Researcher: The target is a DUF982 domain-containing protein from Nitrobacteraceae, possibly a single domain of it: MGQMQRFEETEASTFTPVSLGYRQMASSLGKKASMSSDPREIRDLLDLAKSWLLLAENEELMASEARSMSARF

The starting design is a 73-residue minibinder: EEEEEEEEEEEEEEEEEEEEEESLKELRELAKLIKIAVALIRELRKAGDRRKMLDVRRLQRRWGEQMMEIMAA

Modelled complex:
Amino acid sequence: MGQMQRFEETEASTFTPVSLGYRQMASSLGKKASMSSDPREIRDLLDLAKSWLLLAENEELMASEARSMSARF
Amino acid sequence: EEEEEEEEEEEEEEEEEEEEEESLKELRELAKLIKIAVALIRELRKAGDRRKMLDVRRLQRRWGEQMMEIMAA
Repeated sequence: MGQMQRFEETEASTFTPVSLGYRQMASSLGKKASMSSDPREIRDLLDLAKSWLLLAENEELMASEARSMSARF
Repeated sequence: EEEEEEEEEEEEEEEEEEEEEESLKELRELAKLIKIAVALIRELRKAGDRRKMLDVRRLQRRWGEQMMEIMAA
């Protein structure tokens, strides 16, 4: 359910099994944060979820570049 | 005979809370390392240093696996 309207101009939204796993971890942390009533815990969980999203974005960007290089080189 | 059970349960709950805080602390430290590694990977990609970029990616993946193990436990 936490899907954006669509990916902005991310030229090649290349999900990989690794990046999907990272996004699932972030989703799980966001859900846990929404059930918490401790503001410190909420902040810690959301910060951790951001770290997982950064990992996912990096993996997808690298996969997109590898695909493009494979098509050219 | 039946009077002394109430005091023992309070002490056990305090220890459980301390263990959860230690796990979150460890996750935060790993998240910091991962954020640094992701930024370094991006810089090395821009510089064209693919060998070092892949070395840092291996390290980042190891830390991501450690985070997954902590969260699964």

How does it sit on the target?

Modeller: It has two helices, with no reliable placement on the target. All structures and outcomes here are computed predictions, untested by experiment.

Researcher: The R50P, M68R variant and the starting design bind about equally. True or false?

Modeller: False; it is predicted to bind worse. Both replacements lie in the binder's second helix, which proline could disturb, but neither design has dependable contacts to explain the drop. The start remains the baseline.

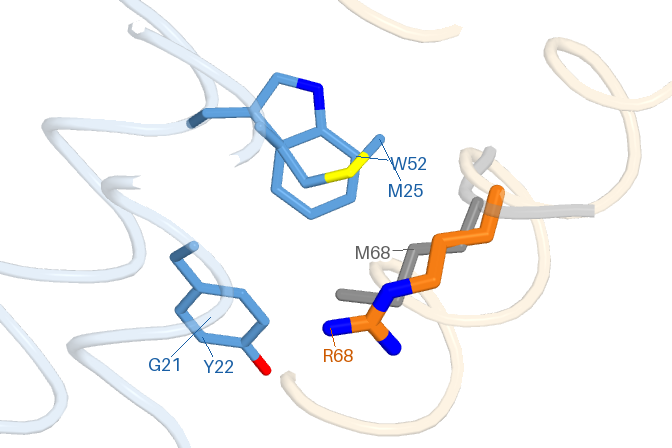
M68R near target G21, Y22, M25 and W52, with the old side chain gray, the new one orange and target residues blue. In every panel, a dashed line is a polar contact in that particular model; only those that persist from model to model count as bonds in the text.

Researcher: Does the binder attach better after Q60E?

Modeller: Yes, predicted attachment improves, and Q60E enters the baseline. The binder now has a defined position, with E60 on its second helix resting against target L55 and hydrogen bonding to target N58. That bond may help, although the nearby negative charge of target E59 makes glutamate an imperfect match.

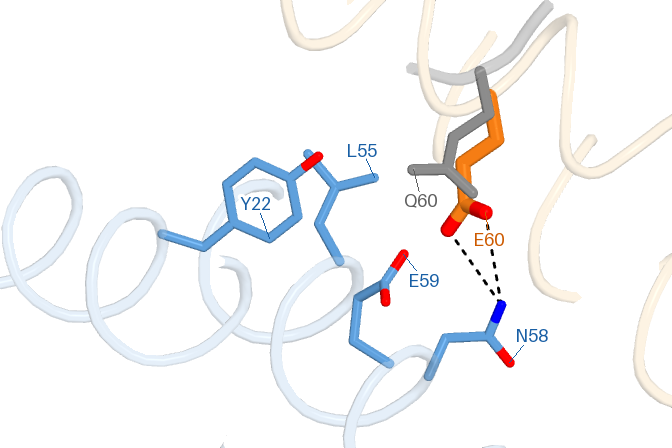
Q60E with target Y22, L55, N58 and E59.

Researcher: Does E18V retain, exceed or fall short of the baseline's binding?

Modeller: It is predicted to retain it. Neither glutamate nor valine at this first-helix position keeps a contact with the target, which probably explains the indifference. The replacement is not kept.

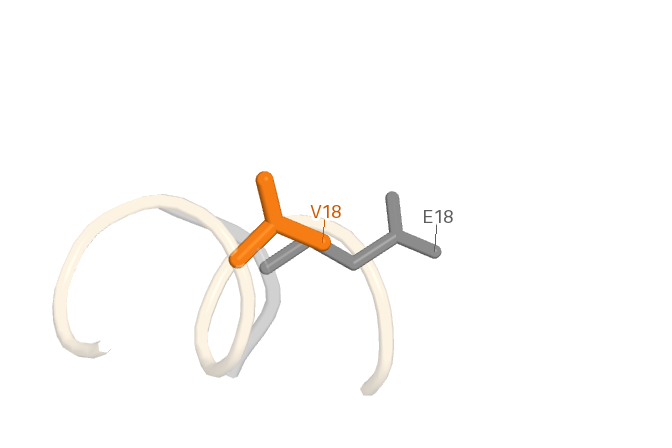
E18V, with the old binder laid onto the new pose and no target residue close enough to draw.

Researcher: Do A31K, K35N and M68G together give better affinity?

Modeller: No, far poorer predicted affinity. In the baseline's first helix, A31 grazes target L48 and S51, and K35 forms a salt bridge with target D47. Binder M68 lies against target M25 and W52. The variant has no clear placement; crowding, lost charge and lost hydrophobic bulk could each contribute.

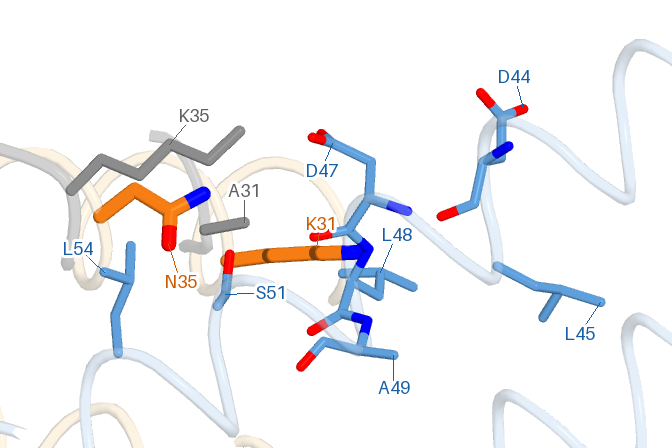
A31K and K35N laid onto the earlier pose, near target D44, D47, L48 and S51.

Researcher: Does R45T reduce affinity?

Modeller: Yes, modelled affinity falls, and the pose becomes uncertain. R45, on the binder's first helix, lies along target L61, M62 and E65, forming a salt bridge with the last. Threonine presumably lacks the reach and charge for that job.

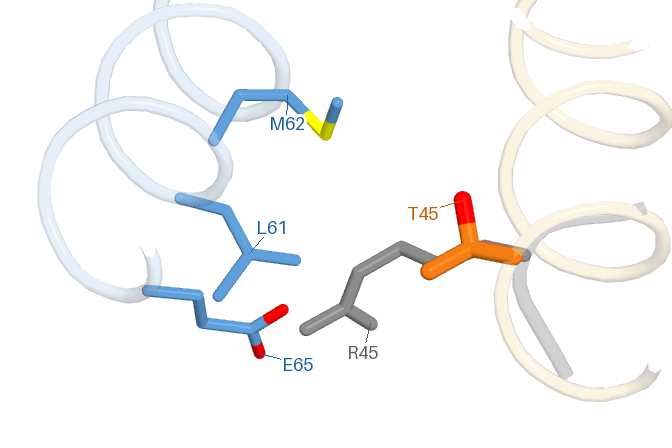
R45T with target L61, M62 and E65.

Researcher: Combining I41M, R57P and R61W would impair recognition. True?

Modeller: True, severely, in the prediction. Binder I41 lightly touches target N58 and M62, and binder R61 brushes target V18 and Y22. Binder R57 pairs with target E59 and leans on target M62. Proline removes that charge and may kink the second helix, but the variant has no settled pose, and the three effects cannot be separated.

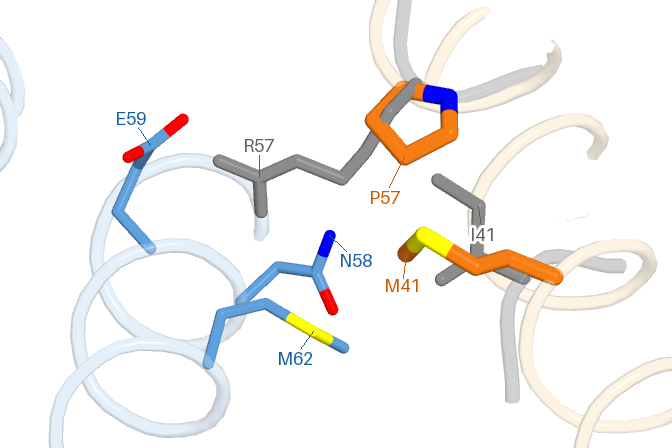
R57P and I41M laid onto the earlier pose, with target N58, E59 and M62.

Researcher: The R42N, R45H, M67Y variant binds about as well as the baseline. True or false?

Modeller: False; predicted binding is far worse, with no reliable placement. Binder R42 has no lasting contact to lose, but R45 bridges to target E65, and M67 on the second helix meets target W52. Histidine is shorter than arginine and mostly neutral, while a rigid tyrosine may fit poorly where methionine can bend.

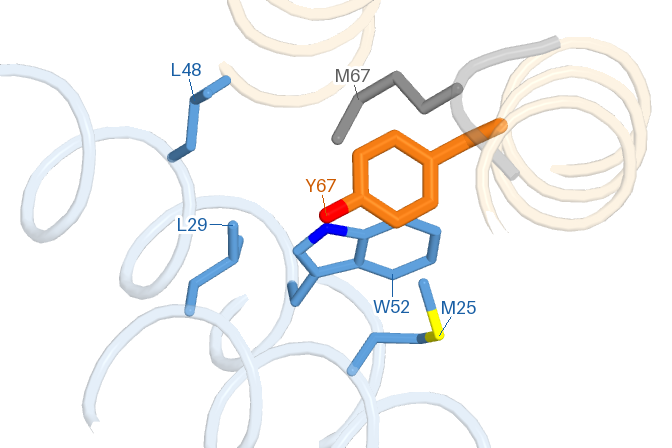
M67Y laid onto the earlier pose, with target M25, L29, L48 and W52.

Researcher: Is attachment better after K35H and R45M?

Modeller: No, the binder is expected to attach less well, and its position is unclear. These replacements remove the first-helix charges that pair with target D47 and E65. Methionine keeps much of arginine's length but cannot form a salt bridge.

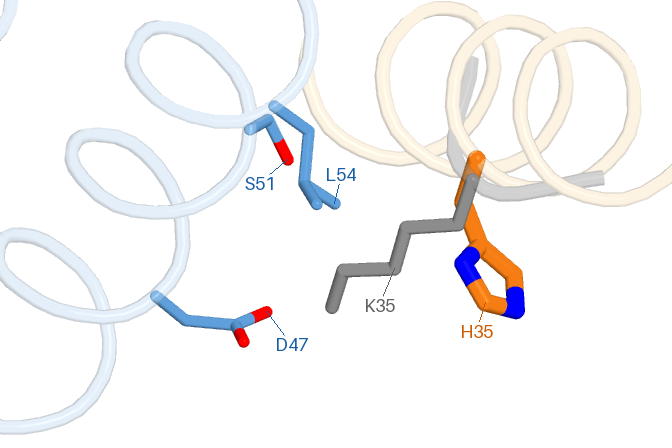
K35H laid onto the earlier pose, with target D47, S51 and L54.

Researcher: Does I34M with R61H retain, exceed or fall short of baseline binding?

Modeller: It falls short in the prediction. Binder I34, on the first helix, sits against target L55, while binder R61 only skims target V18 and Y22. Branched isoleucine may fit that leucine better than flexible methionine, but the variant offers no trustworthy contacts, and either replacement could be responsible.

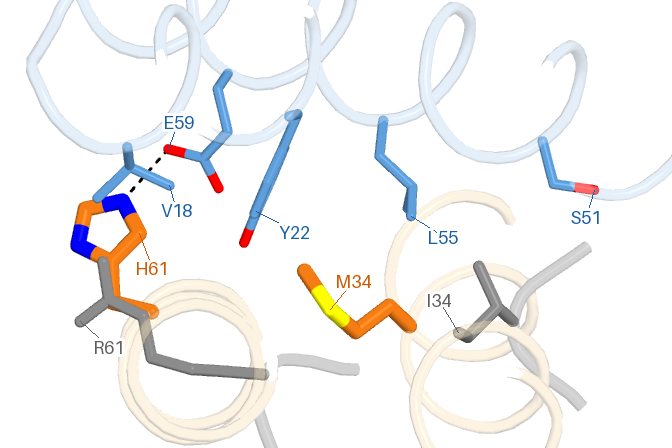
I34M and R61H with target V18, Y22, S51, L55 and E59.

Researcher: Do L27S and E60D give better affinity?

Modeller: No, computed affinity is much poorer, and the pose is unresolved. Binder L27 makes a hydrophobic contact from the first helix to target L48, which small, polar serine would struggle to replace. Aspartate keeps the charge of binder E60 but may not reach target L55 and N58 in the same way.

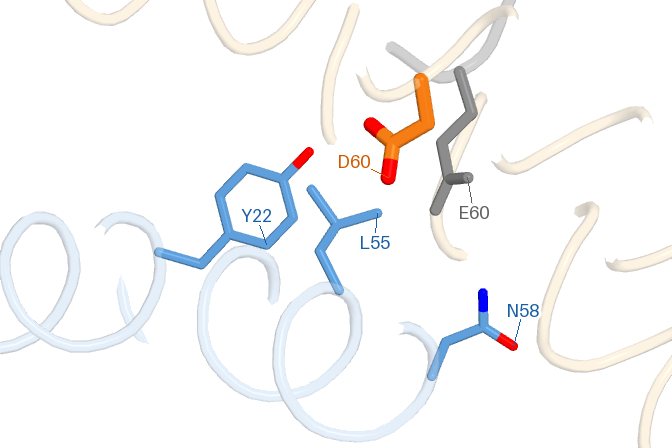
E60D with target Y22, L55 and N58.

Researcher: Does G64L reduce affinity?

Modeller: Yes, predicted affinity drops sharply. G64, on the binder's second helix, just reaches target W52 and L55. With leucine there is no convincing pose, suggesting that the gap is too small for it.

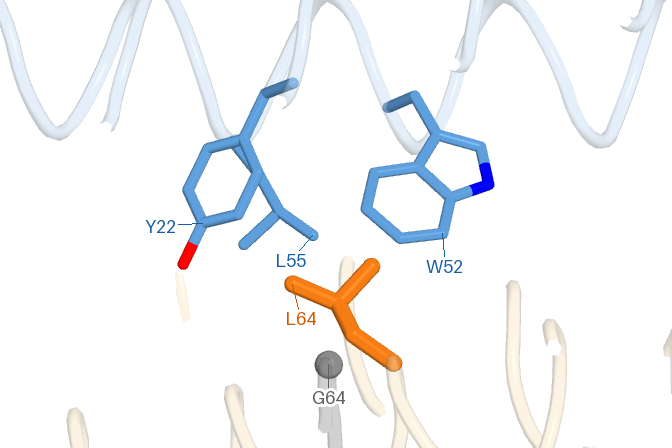
G64L with target Y22, W52 and L55.

Researcher: I34M with R50Y would impair recognition. True?

Modeller: True, modelled recognition suffers and placement becomes doubtful. Binder R50 has no consistent partner here, whereas I34 contacts target L55. Another decline involving I34M casts suspicion on it, though neither variant isolates it.

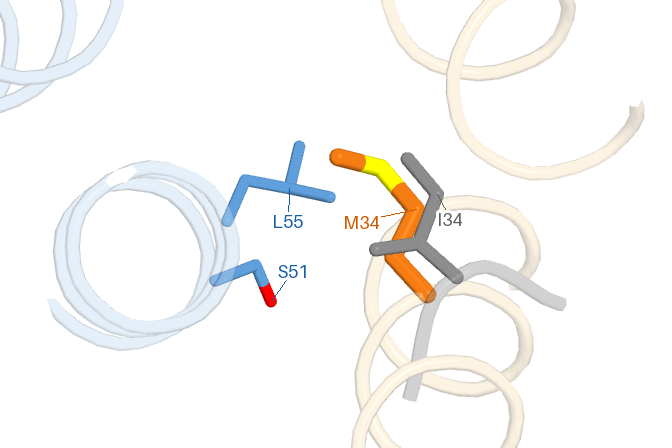
I34M with target S51 and L55.

Researcher: The M68L, M71L variant and the baseline bind about equally. True or false?

Modeller: False; it is predicted to bind far worse, without a defined pose. Both second-helix methionines nestle against target M25 and W52, and binder M71 also reaches target L29. Leucine is hydrophobic too, but shorter and branched, so shape seems to matter here.

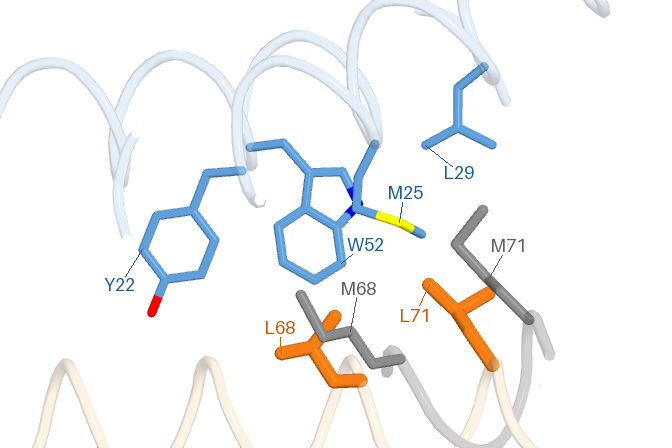
M71L and M68L with target Y22, M25, L29 and W52.

Researcher: Does the binder attach better after M67H?

Modeller: No, predicted attachment is much weaker, with no dependable placement. Binder M67 rests on target W52, and histidine's polar ring is probably a poor substitute for a flexible, nonpolar chain. The baseline still carries only Q60E.

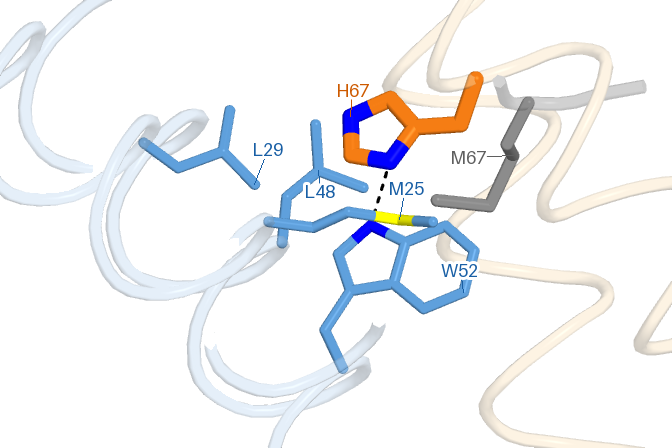
M67H with target M25, L29, L48 and W52.

Researcher: Does the binder with L54M and E65R retain, exceed or fall short of baseline binding?

Modeller: It exceeds it in the prediction, and both replacements are kept. Neither second-helix position holds a target contact before or after. Salt bridges appear elsewhere, from binder R42 to target E57 and from binder R50 to target E65. The benefit may be indirect; local contacts do not explain it.

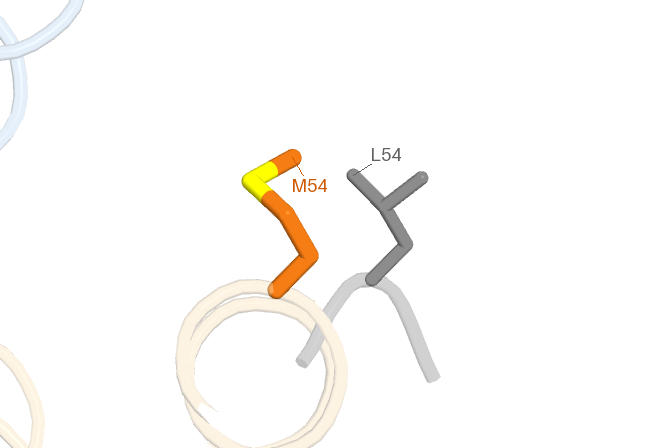
L54M, with no target residue close enough to draw.

Researcher: Do R57Y, E60A and G64A give better affinity than this baseline?

Modeller: Yes, better predicted affinity, and all three carry forward. Binder Y57 trades a salt bridge with target E59 for a hydrogen bond, lying against target E59 and M62. Binder A60 loses the bond to target N58 and only grazes target L55, but no longer puts a negative charge beside target E59. Binder A64 fits against target Y22 and W52, which glycine hardly reaches.

Elsewhere, binder M71 regains contact with target W52, while binder R42 loses its bridge and binder M53 leaves target M62. Less repulsion and snugger packing are plausible reasons, though no single replacement can take the credit.

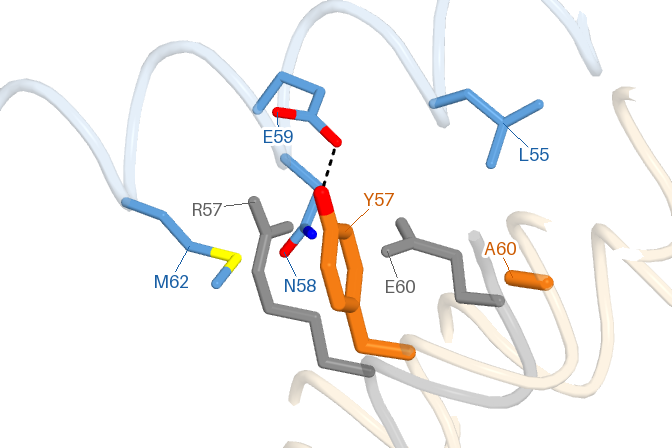
R57Y and E60A with target L55, N58, E59 and M62.

Researcher: Does A64R reduce affinity?

Modeller: Yes, modelled affinity falls steeply, and the binder loses its clear placement. Its alanine is tucked against target Y22 and W52, where long, charged arginine probably has no room, as with leucine.

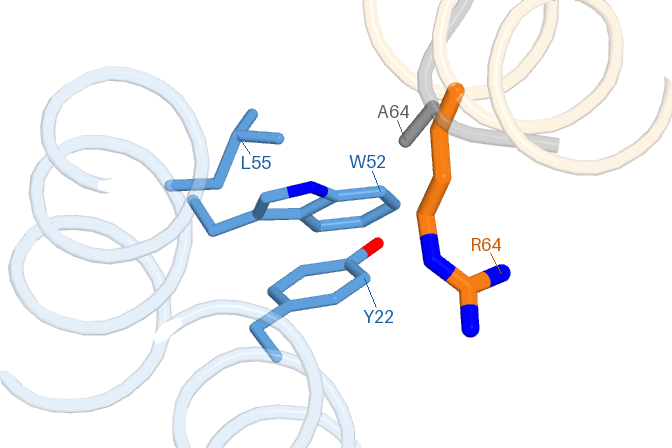
A64R laid onto the earlier pose, with target Y22, W52 and L55.

Researcher: E18V with L24M would impair recognition. True?

Modeller: Not true; recognition is predicted to improve, and both join the baseline. On the binder's first helix, M24 reaches target D44, whereas L24 has no persistent contact. Binder position 18 still has no partner. Since E18V alone makes little difference in an earlier baseline, L24M is the likelier contributor.

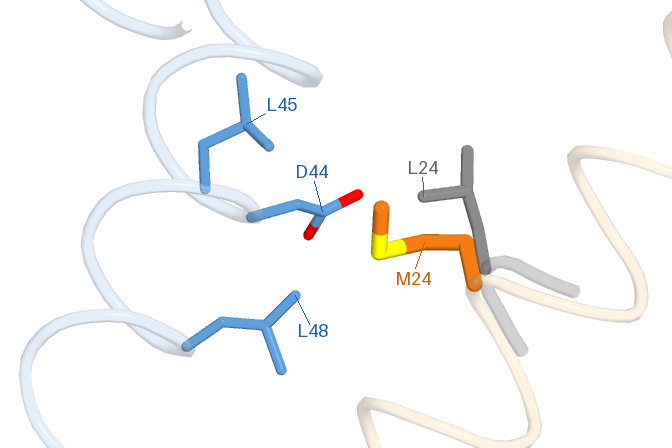
L24M with target D44, L45 and L48.

Researcher: The R45Q, A64F, M67I variant binds about as well as the baseline. True or false?

Modeller: False; computed binding is far worse, with no reliable pose. In the baseline, binder R45 hydrogen bonds to target N58, lies on target L61 and bridges to target E65, a charge pairing glutamine cannot keep. Phenylalanine may crowd target Y22 and W52 where alanine fits, and isoleucine may miss methionine's contacts with target L48 and W52. The baseline stands.

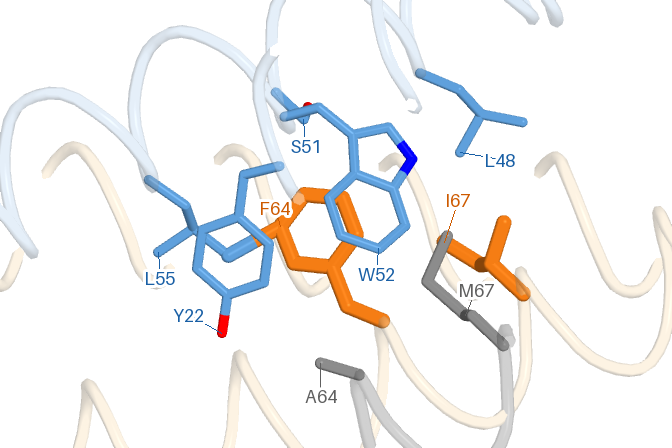
A64F and M67I with target Y22, L48, S51, W52 and L55.

Researcher: Which design is best overall?

Modeller: The one carrying E18V, L24M, L54M, R57Y, Q60A, G64A and E65R relative to the start: EEEEEEEEEEEEEEEEEVEEEESMKELRELAKLIKIAVALIRELRKAGDRRKMMDVYRLARRWARQMMEIMAA

It is predicted to bind far better than the starting design, with a confidently modelled interface.

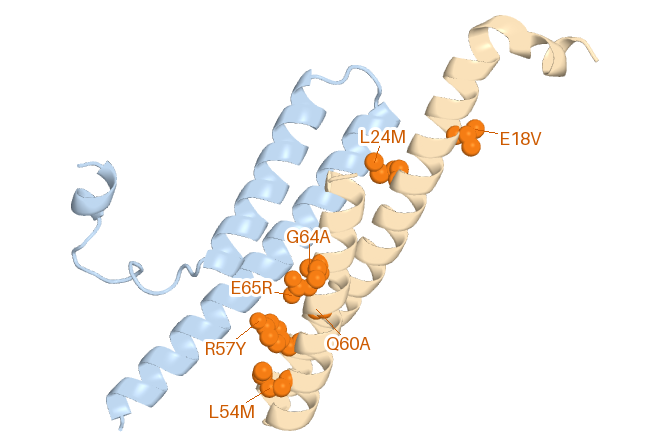
The final complex, with the target pale blue, the binder pale orange and side chains that differ from the start as orange spheres.

Researcher: What does this target want from a binder?

Modeller: The predictions favor flexible, nonpolar side chains around target Y22, M25, L29 and W52, supplied by binder M67, M68 and M71, beside a small alanine at binder position 64. Hydrophobic binder L27, I34 and V38 meet target L48, L55 and L54 respectively. Binder M54 and Y57 cover target M62, and binder M24 reaches target D44.

They also favor positive charges facing the target's acids: binder R28 with target D44, K35 with target D47, R45 and R50 with target E65, and R61 with target E59. Hydrogen bonds link binder R45, Y57 and R61 to target N58, E59 and Y22 respectively.

On the binder, they argue against bulk at position 64, a short neutral residue at 45 and a polar ring at 67. Less certainly, because those replacements come in combinations, they disfavor second-helix prolines, methionine at 34, loss of the charge at 35, and leucines at 68 and 71.